The target is a DUF3805 domain-containing protein.

Target sequence: MNFFNEYGISFEYPSEWELSKEVDETNGEIQVSVYGADSSFWLISLYFVEIPPEELLAQSVKVFRDEYNELDIYEFKGTMAGKECVGHDIEFVCSELINSAYLRVFKTELFTAFVLYQGTDQDLKTTLKDLEAISTSLECFDNDFEGYLNIV

Starting minibinder: MKKEEREQRVKEYKIIIKLIRKLMERNPEVDPEIKEEAEKELDELEELADKAKEDEEDFEEFMEKVDEFRKKMAEEGWLPPKDVKLLERVFGR

Every structure and every judgment of binding here comes from prediction, not measurement.

## Variant 1: L87Y

Leu87, in the binder's fourth helix, only grazes target Leu110. With tyrosine there, predicted affinity holds about level, and the starting design remains the running best. The ring also just brushes Leu110, so its extra bulk seems to go unused.

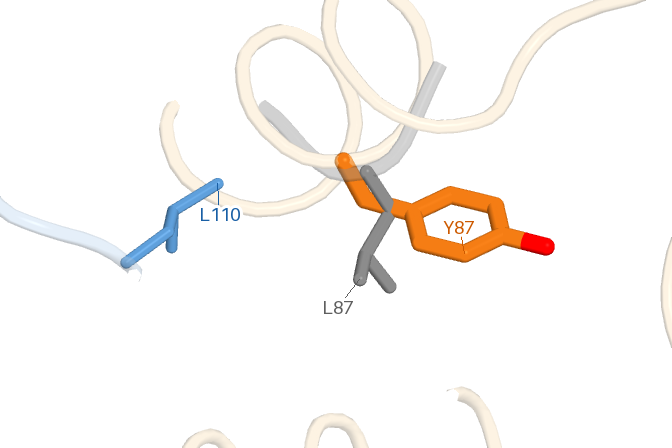
L87Y beside target Leu110, with the old side chain gray, the new one orange and target residues blue. Only one of the repeated predictions is pictured each time, with dashes for its possible hydrogen bonds; a bond that most other predictions lack is treated as absent in the text.

## Variant 2: K18E, L86F, R89K

Binder Lys18, in helix 1, hydrogen-bonds to the target backbone at Glu25 and Thr26. In helix 4, Leu86 rests against target Leu110 and Phe141, and Arg89 bonds to Phe141's backbone.

Predicted affinity falls, and the edits are dropped. Phe86 reaches more of the target, but Glu18 and Lys89 make no lasting contact, which may outweigh that gain.

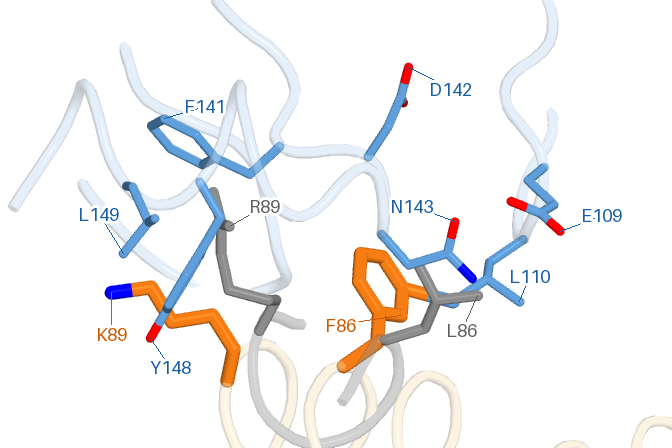
L86F and R89K near target Leu110, Phe141, Asp142 and Asn143.

## Variant 3: K18I

Binder Lys18 now changes alone, giving up its bonds to target Glu25 and Thr26. Predicted affinity rises, making this the running best.

Ile18 only skims the target. Farther along the helix, however, Lys22 gains a hydrogen bond to target Leu110's backbone and Arg26 a salt bridge to target Glu109, so the benefit may be indirect.

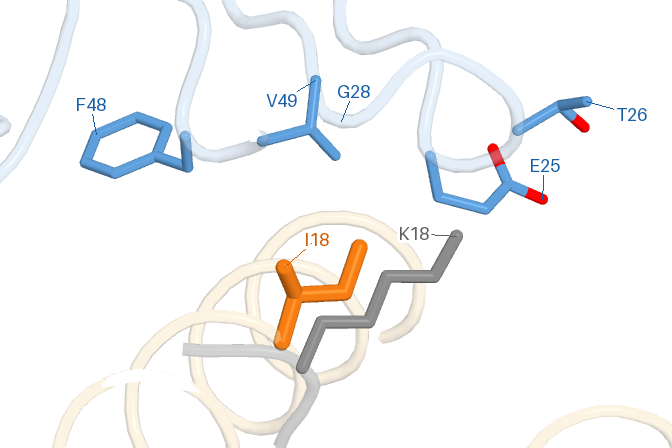
K18I among target Glu25, Thr26, Gly28, Phe48 and Val49.

## Variant 4: E12R

Glu12, in binder helix 1, lies against target Tyr7 and hydrogen-bonds to it. Predicted affinity falls sharply with arginine, so glutamate stays.

Arg12 finds no stable partner. A carboxylate can accept a hydrogen bond from a tyrosine hydroxyl, whereas arginine's side chain is a donor, which probably explains the preference for an acid here even on an acidic target.

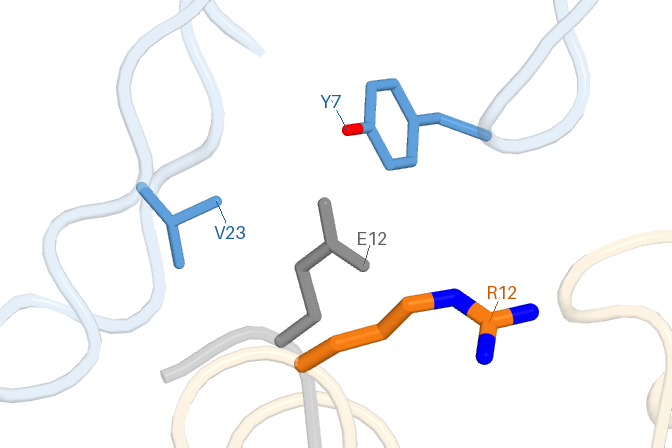
E12R beside target Tyr7 and Val23.

## Variant 5: K22E, P80G, D83R, R89N

Binder Lys22 forms a salt bridge with target Glu50, Asp83 sits near target Glu109, and Arg89 holds target Phe141. The binder's loop residue Pro80 has no regular partner.

A large fall in predicted affinity rules this set out. Arg83 pairs with Glu109, but Glu22 confronts Glu50 with a like charge, and Asn89 lacks the bond to Phe141. Either could contribute.

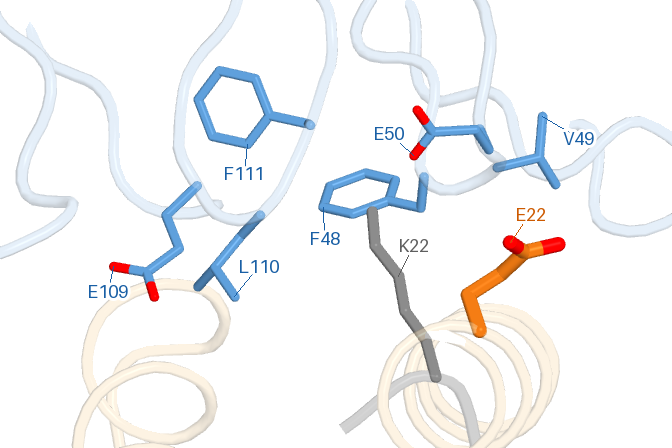
K22E near target Val49, Glu50 and Leu110.

## Variant 6: K11E, I15Y, V66I, K82F

Binder Lys11 lies across target Val23 and Glu25, while Ile15 nestles among those two, Gly28, Ile30 and Phe48. Binder Lys82 pairs with target Glu109; Val66, in helix 3, is off the interface.

Predicted affinity falls steeply, and nothing is kept. The variant cannot be placed reliably, leaving no contacts to interpret. Tyrosine may be too large for Ile15's niche, but that edit is not isolated.

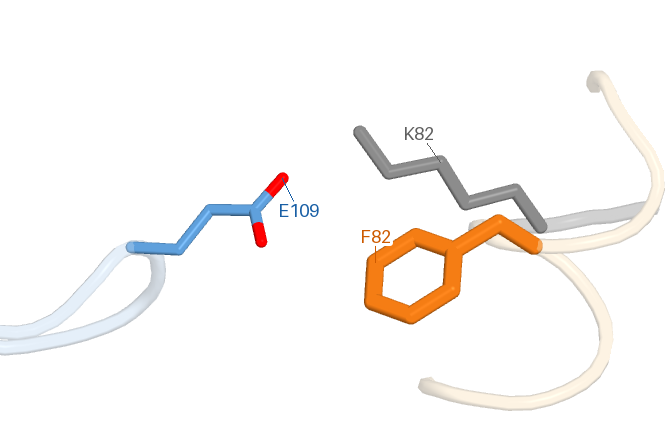
K82F near target Glu109, with the variant laid onto the running best's pose.

## Variant 7: K11R, K82V, F91L

Binder Lys11 touches target Val23 and Glu25, and Lys82 bridges to target Glu109. Phe91, in the binder's terminal loop, meets target Tyr7, Ile30 and Phe48.

The variant is discarded after a sharp fall in predicted affinity. Arg11 adds a salt bridge to Glu25, but Val82 and Leu91 disengage. Leucine, though hydrophobic, may lack the reach and flat face this aromatic patch needs.

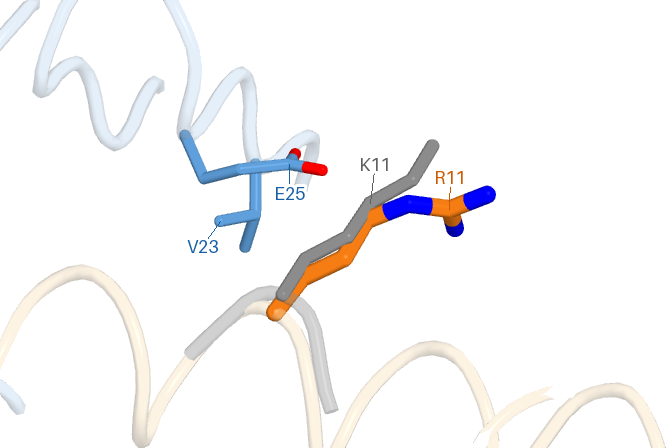
K11R beside target Val23 and Glu25.

## Variant 8: L19M, K82D, F91D

Leu19, in binder helix 1, covers target Phe48 and Leu110. It changes along with Lys82, the partner of target Glu109, and Phe91, on the aromatic patch.

Predicted affinity falls far below the running best, which stands. Met19 retains only Phe48, and neither aspartate engages. Acids are probably ill suited both to a neighboring glutamate and to a hydrophobic surface.

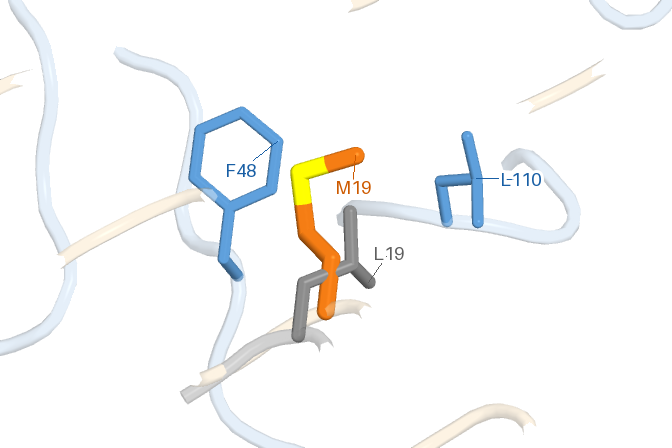
L19M against target Phe48 and Leu110.

## Variant 9: K14N, L19F, R26H

Along binder helix 1, Lys14 touches target Glu25, Leu19 covers target Phe48 and Leu110, and Arg26 pairs with target Glu109.

These edits are set aside, as predicted affinity falls heavily. Asn14 gains a hydrogen bond to Glu25 and Phe19 keeps both neighbors, but Glu109 loses its salt bridges to binder positions 26 and 82. That loss, or crowding by the new ring, may be responsible.

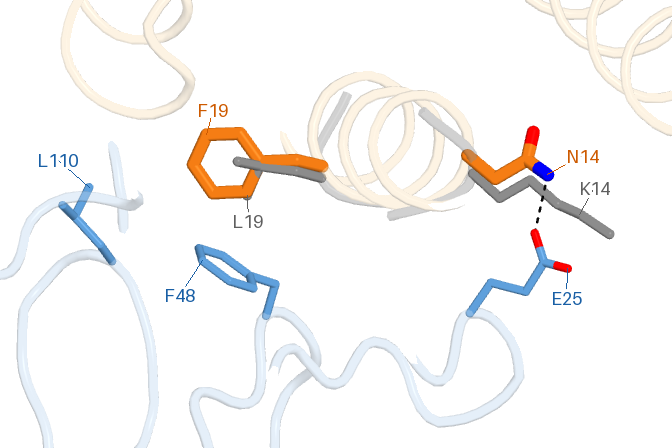
L19F and K14N with target Glu25, Phe48 and Leu110.

## Variant 10: Q8M, K22R, D58A

Binder Gln8 leans on target Val23, and Lys22 links target Glu50 with the backbone of Leu110. Asp58, in binder helix 3, is outside the interface. Predicted affinity rises, and all three edits enter the running best.

Met8 stays on Val23. Arg22 keeps lysine's links, adds a hydrogen bond to target Phe48's backbone, and lies against Phe48 and Val49. Its broad guanidinium group can serve several acceptors at once, a plausible reason, though the other edits may share the credit.

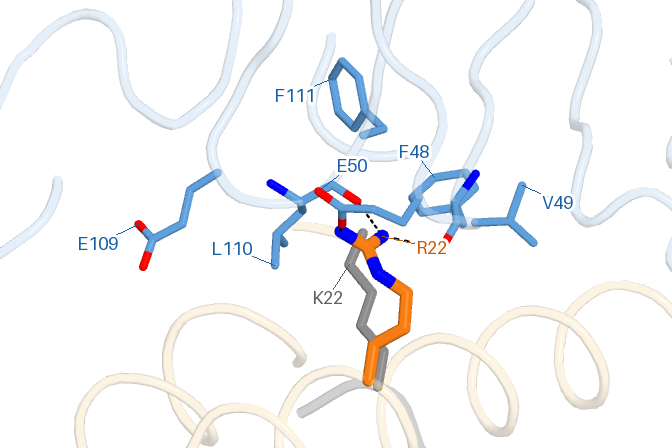
K22R among target Phe48, Val49, Glu50 and Leu110.

## Variant 11: E12Q, I18R, R26I, F91A

Binder Glu12 and Phe91 both contact target Tyr7, Ile18 skims the surface near target Glu25, and Arg26 bridges to target Glu109.

Here predicted affinity falls sharply, and the running best is unchanged. No dependable complex emerges, so contacts cannot explain the result, but disturbing two partners of Tyr7 together is a likely cost.

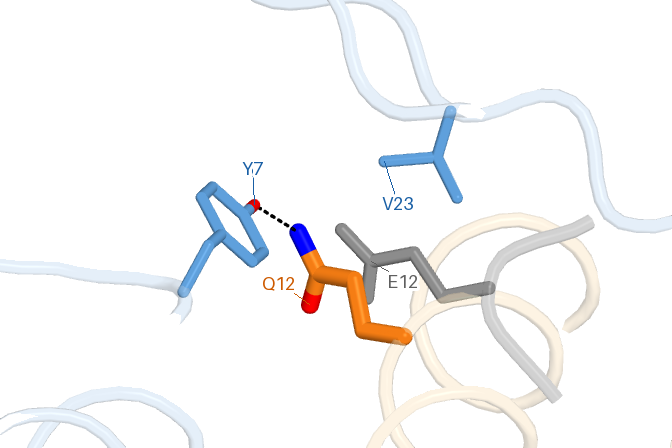
E12Q beside target Tyr7 and Val23.

## Variant 12: L19F, K82W, L86A

Binder Leu19 covers target Phe48 and Leu110, Lys82 now only brushes target Glu109 and Tyr148, and Leu86 meets target Leu110, Phe141 and Tyr148.

Predicted affinity falls, so none is retained. The new rings gain no partners, Ala86 keeps only Leu110, and binder Val90 loses Leu110 and Phe141. Thinner packing along helix 4 is a likely cause.

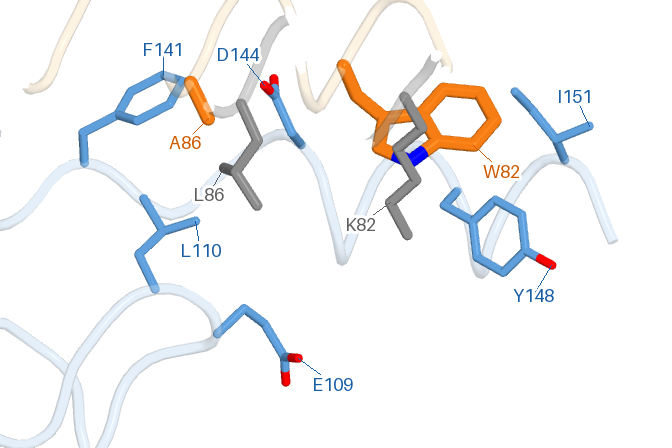
L86A and K82W near target Glu109, Leu110, Phe141 and Tyr148.

## Variant 13: Y13V, D43E, M73L, G92P

Tyr13, Asp43 and Met73 sit in binder helices 1, 2 and 3, and Gly92 in the terminal loop. None consistently touches the target. Predicted affinity rises, and the variant becomes the running best.

The new residues also stay off the target, so their contacts offer no explanation. Elsewhere, binder Lys82 settles against target Phe145, and Arg89 gains a salt bridge to target Asp144. Proline might steady the loop beside Phe91, but this is conjecture.

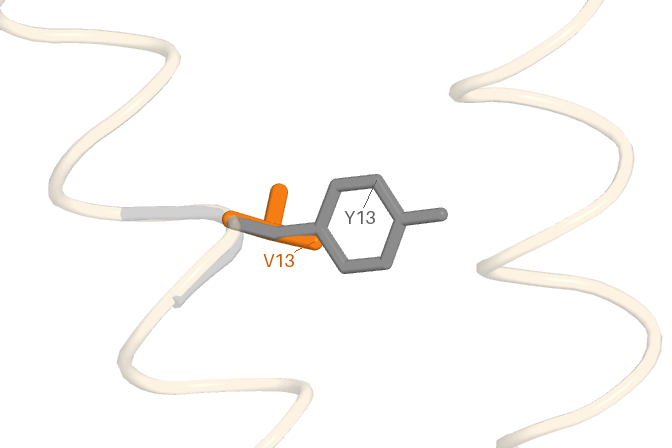
Y13V, with no target residue near enough to draw.

## Variant 14: M8R, E12F, L19E, R26N

In binder helix 1, Met8 touches target Val23, Glu12 bonds to target Tyr7, Leu19 covers target Phe48 and Leu110, and Arg26 grazes target Glu109.

The fall in predicted affinity is large, and the set is dropped. Arg8 approaches the like-charged target Lys21, Phe12 cannot keep the hydrogen bond, Glu19 loses Leu110, and Asn26 disengages. Several penalties probably add up.

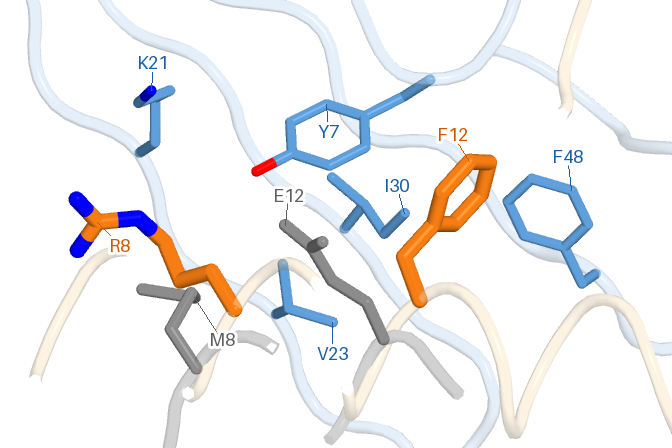
E12F and M8R near target Tyr7, Lys21, Val23 and Ile30.

## Variant 15: K11P, E12F, K53M

Binder Lys11 spans target Val23 and Glu25, Glu12 bonds to target Tyr7, and Lys53, in helix 2, lightly contacts Glu25.

Predicted affinity falls steeply, leaving the running best in place. Pro11 keeps its neighbors but may distort the helix. Phe12 meets target Tyr7 and Ile30 without a hydrogen bond, while binder Phe91 loses Tyr7, suggesting that the two rings compete.

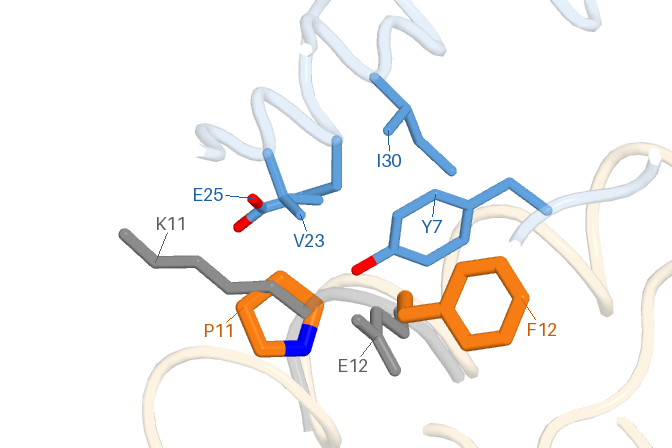
E12F and K11P with target Tyr7, Val23, Glu25 and Ile30.

## Variant 16: M8Q, K14R, V90I

Binder Met8 and Lys14 rest on target Val23 and Glu25, respectively. Val90, ending helix 4, fits among target Tyr7, Gly8, Phe48, Leu110 and Phe141.

With these edits predicted affinity falls, and they are not kept. Gln8 makes only light contact, and Arg14 stays on Glu25. Ile90 trades Phe141 for target Phe111, while binder Arg89 loses its hydrogen bond and salt bridge. The added bulk may nudge helix 4 aside.

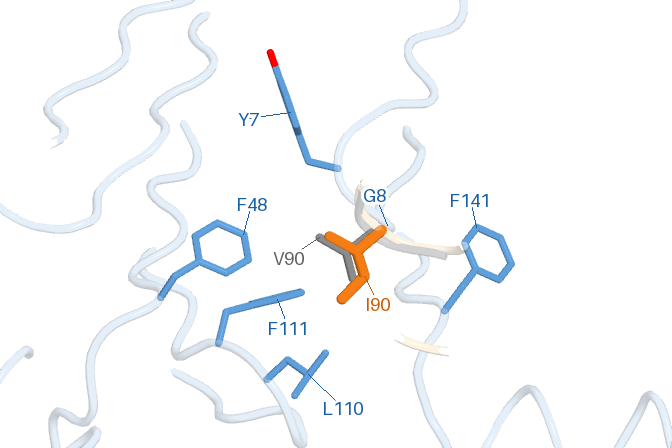
V90I among target Tyr7, Phe48, Leu110, Phe111 and Phe141.

## Variant 17: K11R, E12K, L19I, F91G

Binder Lys11 contacts target Val23 and Glu25, Glu12 and Phe91 share target Tyr7, and Leu19 covers target Phe48 and Leu110.

Predicted affinity falls greatly, and the edits are discarded. The binder's placement is too uncertain to read contacts, but reversing Glu12's charge while removing Phe91's ring probably undermines the hold on Tyr7.

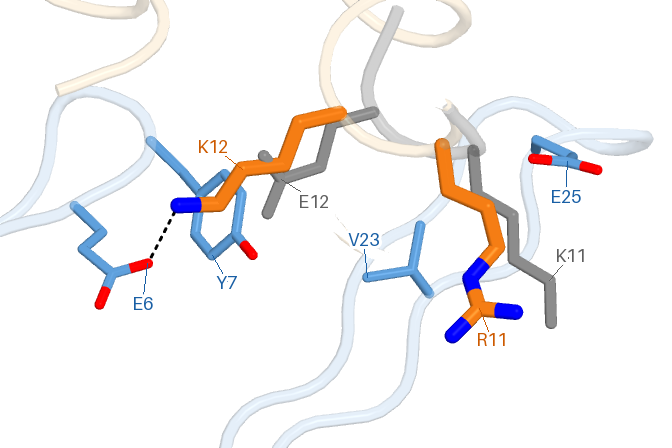
E12K and K11R near target Glu6, Tyr7, Val23 and Glu25.

## What the predictions favor

Variant 13 is the best overall, with predicted affinity far above the start. It carries K18I, then Q8M, K22R and D58A, then Y13V, D43E, M73L and G92P.

Final sequence: MKKEEREMRVKEVKIIIILIRRLMERNPEVDPEIKEEAEKELEELEELADKAKEDEEAFEEFMEKVDEFRKKLAEEGWLPPKDVKLLERVFPR

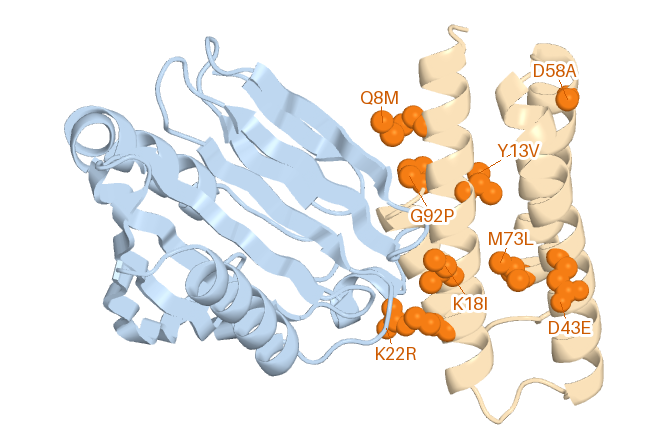
The final complex, with the target pale blue, the binder pale orange and side chains that differ from the start as orange spheres.

The predictions favor a hydrophobic center built from binder Ile15, Leu19, Leu86, Val90 and Phe91, covering target Tyr7, Ile30, Phe48, Leu110 and Phe141. Medium-sized aliphatic side chains appear to suit 15, 19 and 86, a compact valine 90, and an aromatic ring 91, though these positions change only alongside others. At the edge, isoleucine is favored over lysine at 18, and Met8 lies against target Val23.

Around that center, they favor specific polar partners: glutamate at 12 for target Tyr7, arginine at 22 for target Glu50 and the nearby backbone, and arginine at 89 for target Phe141 and Asp144.

The clearest edit to avoid is E12R, which alone sharply lowers predicted affinity. The combined variants also argue against other replacements of Glu12, acids at binder positions 19, 22, 82 or 91, loss of the ring at 91, shorter side chains at 86 or 89, and proline within helix 1.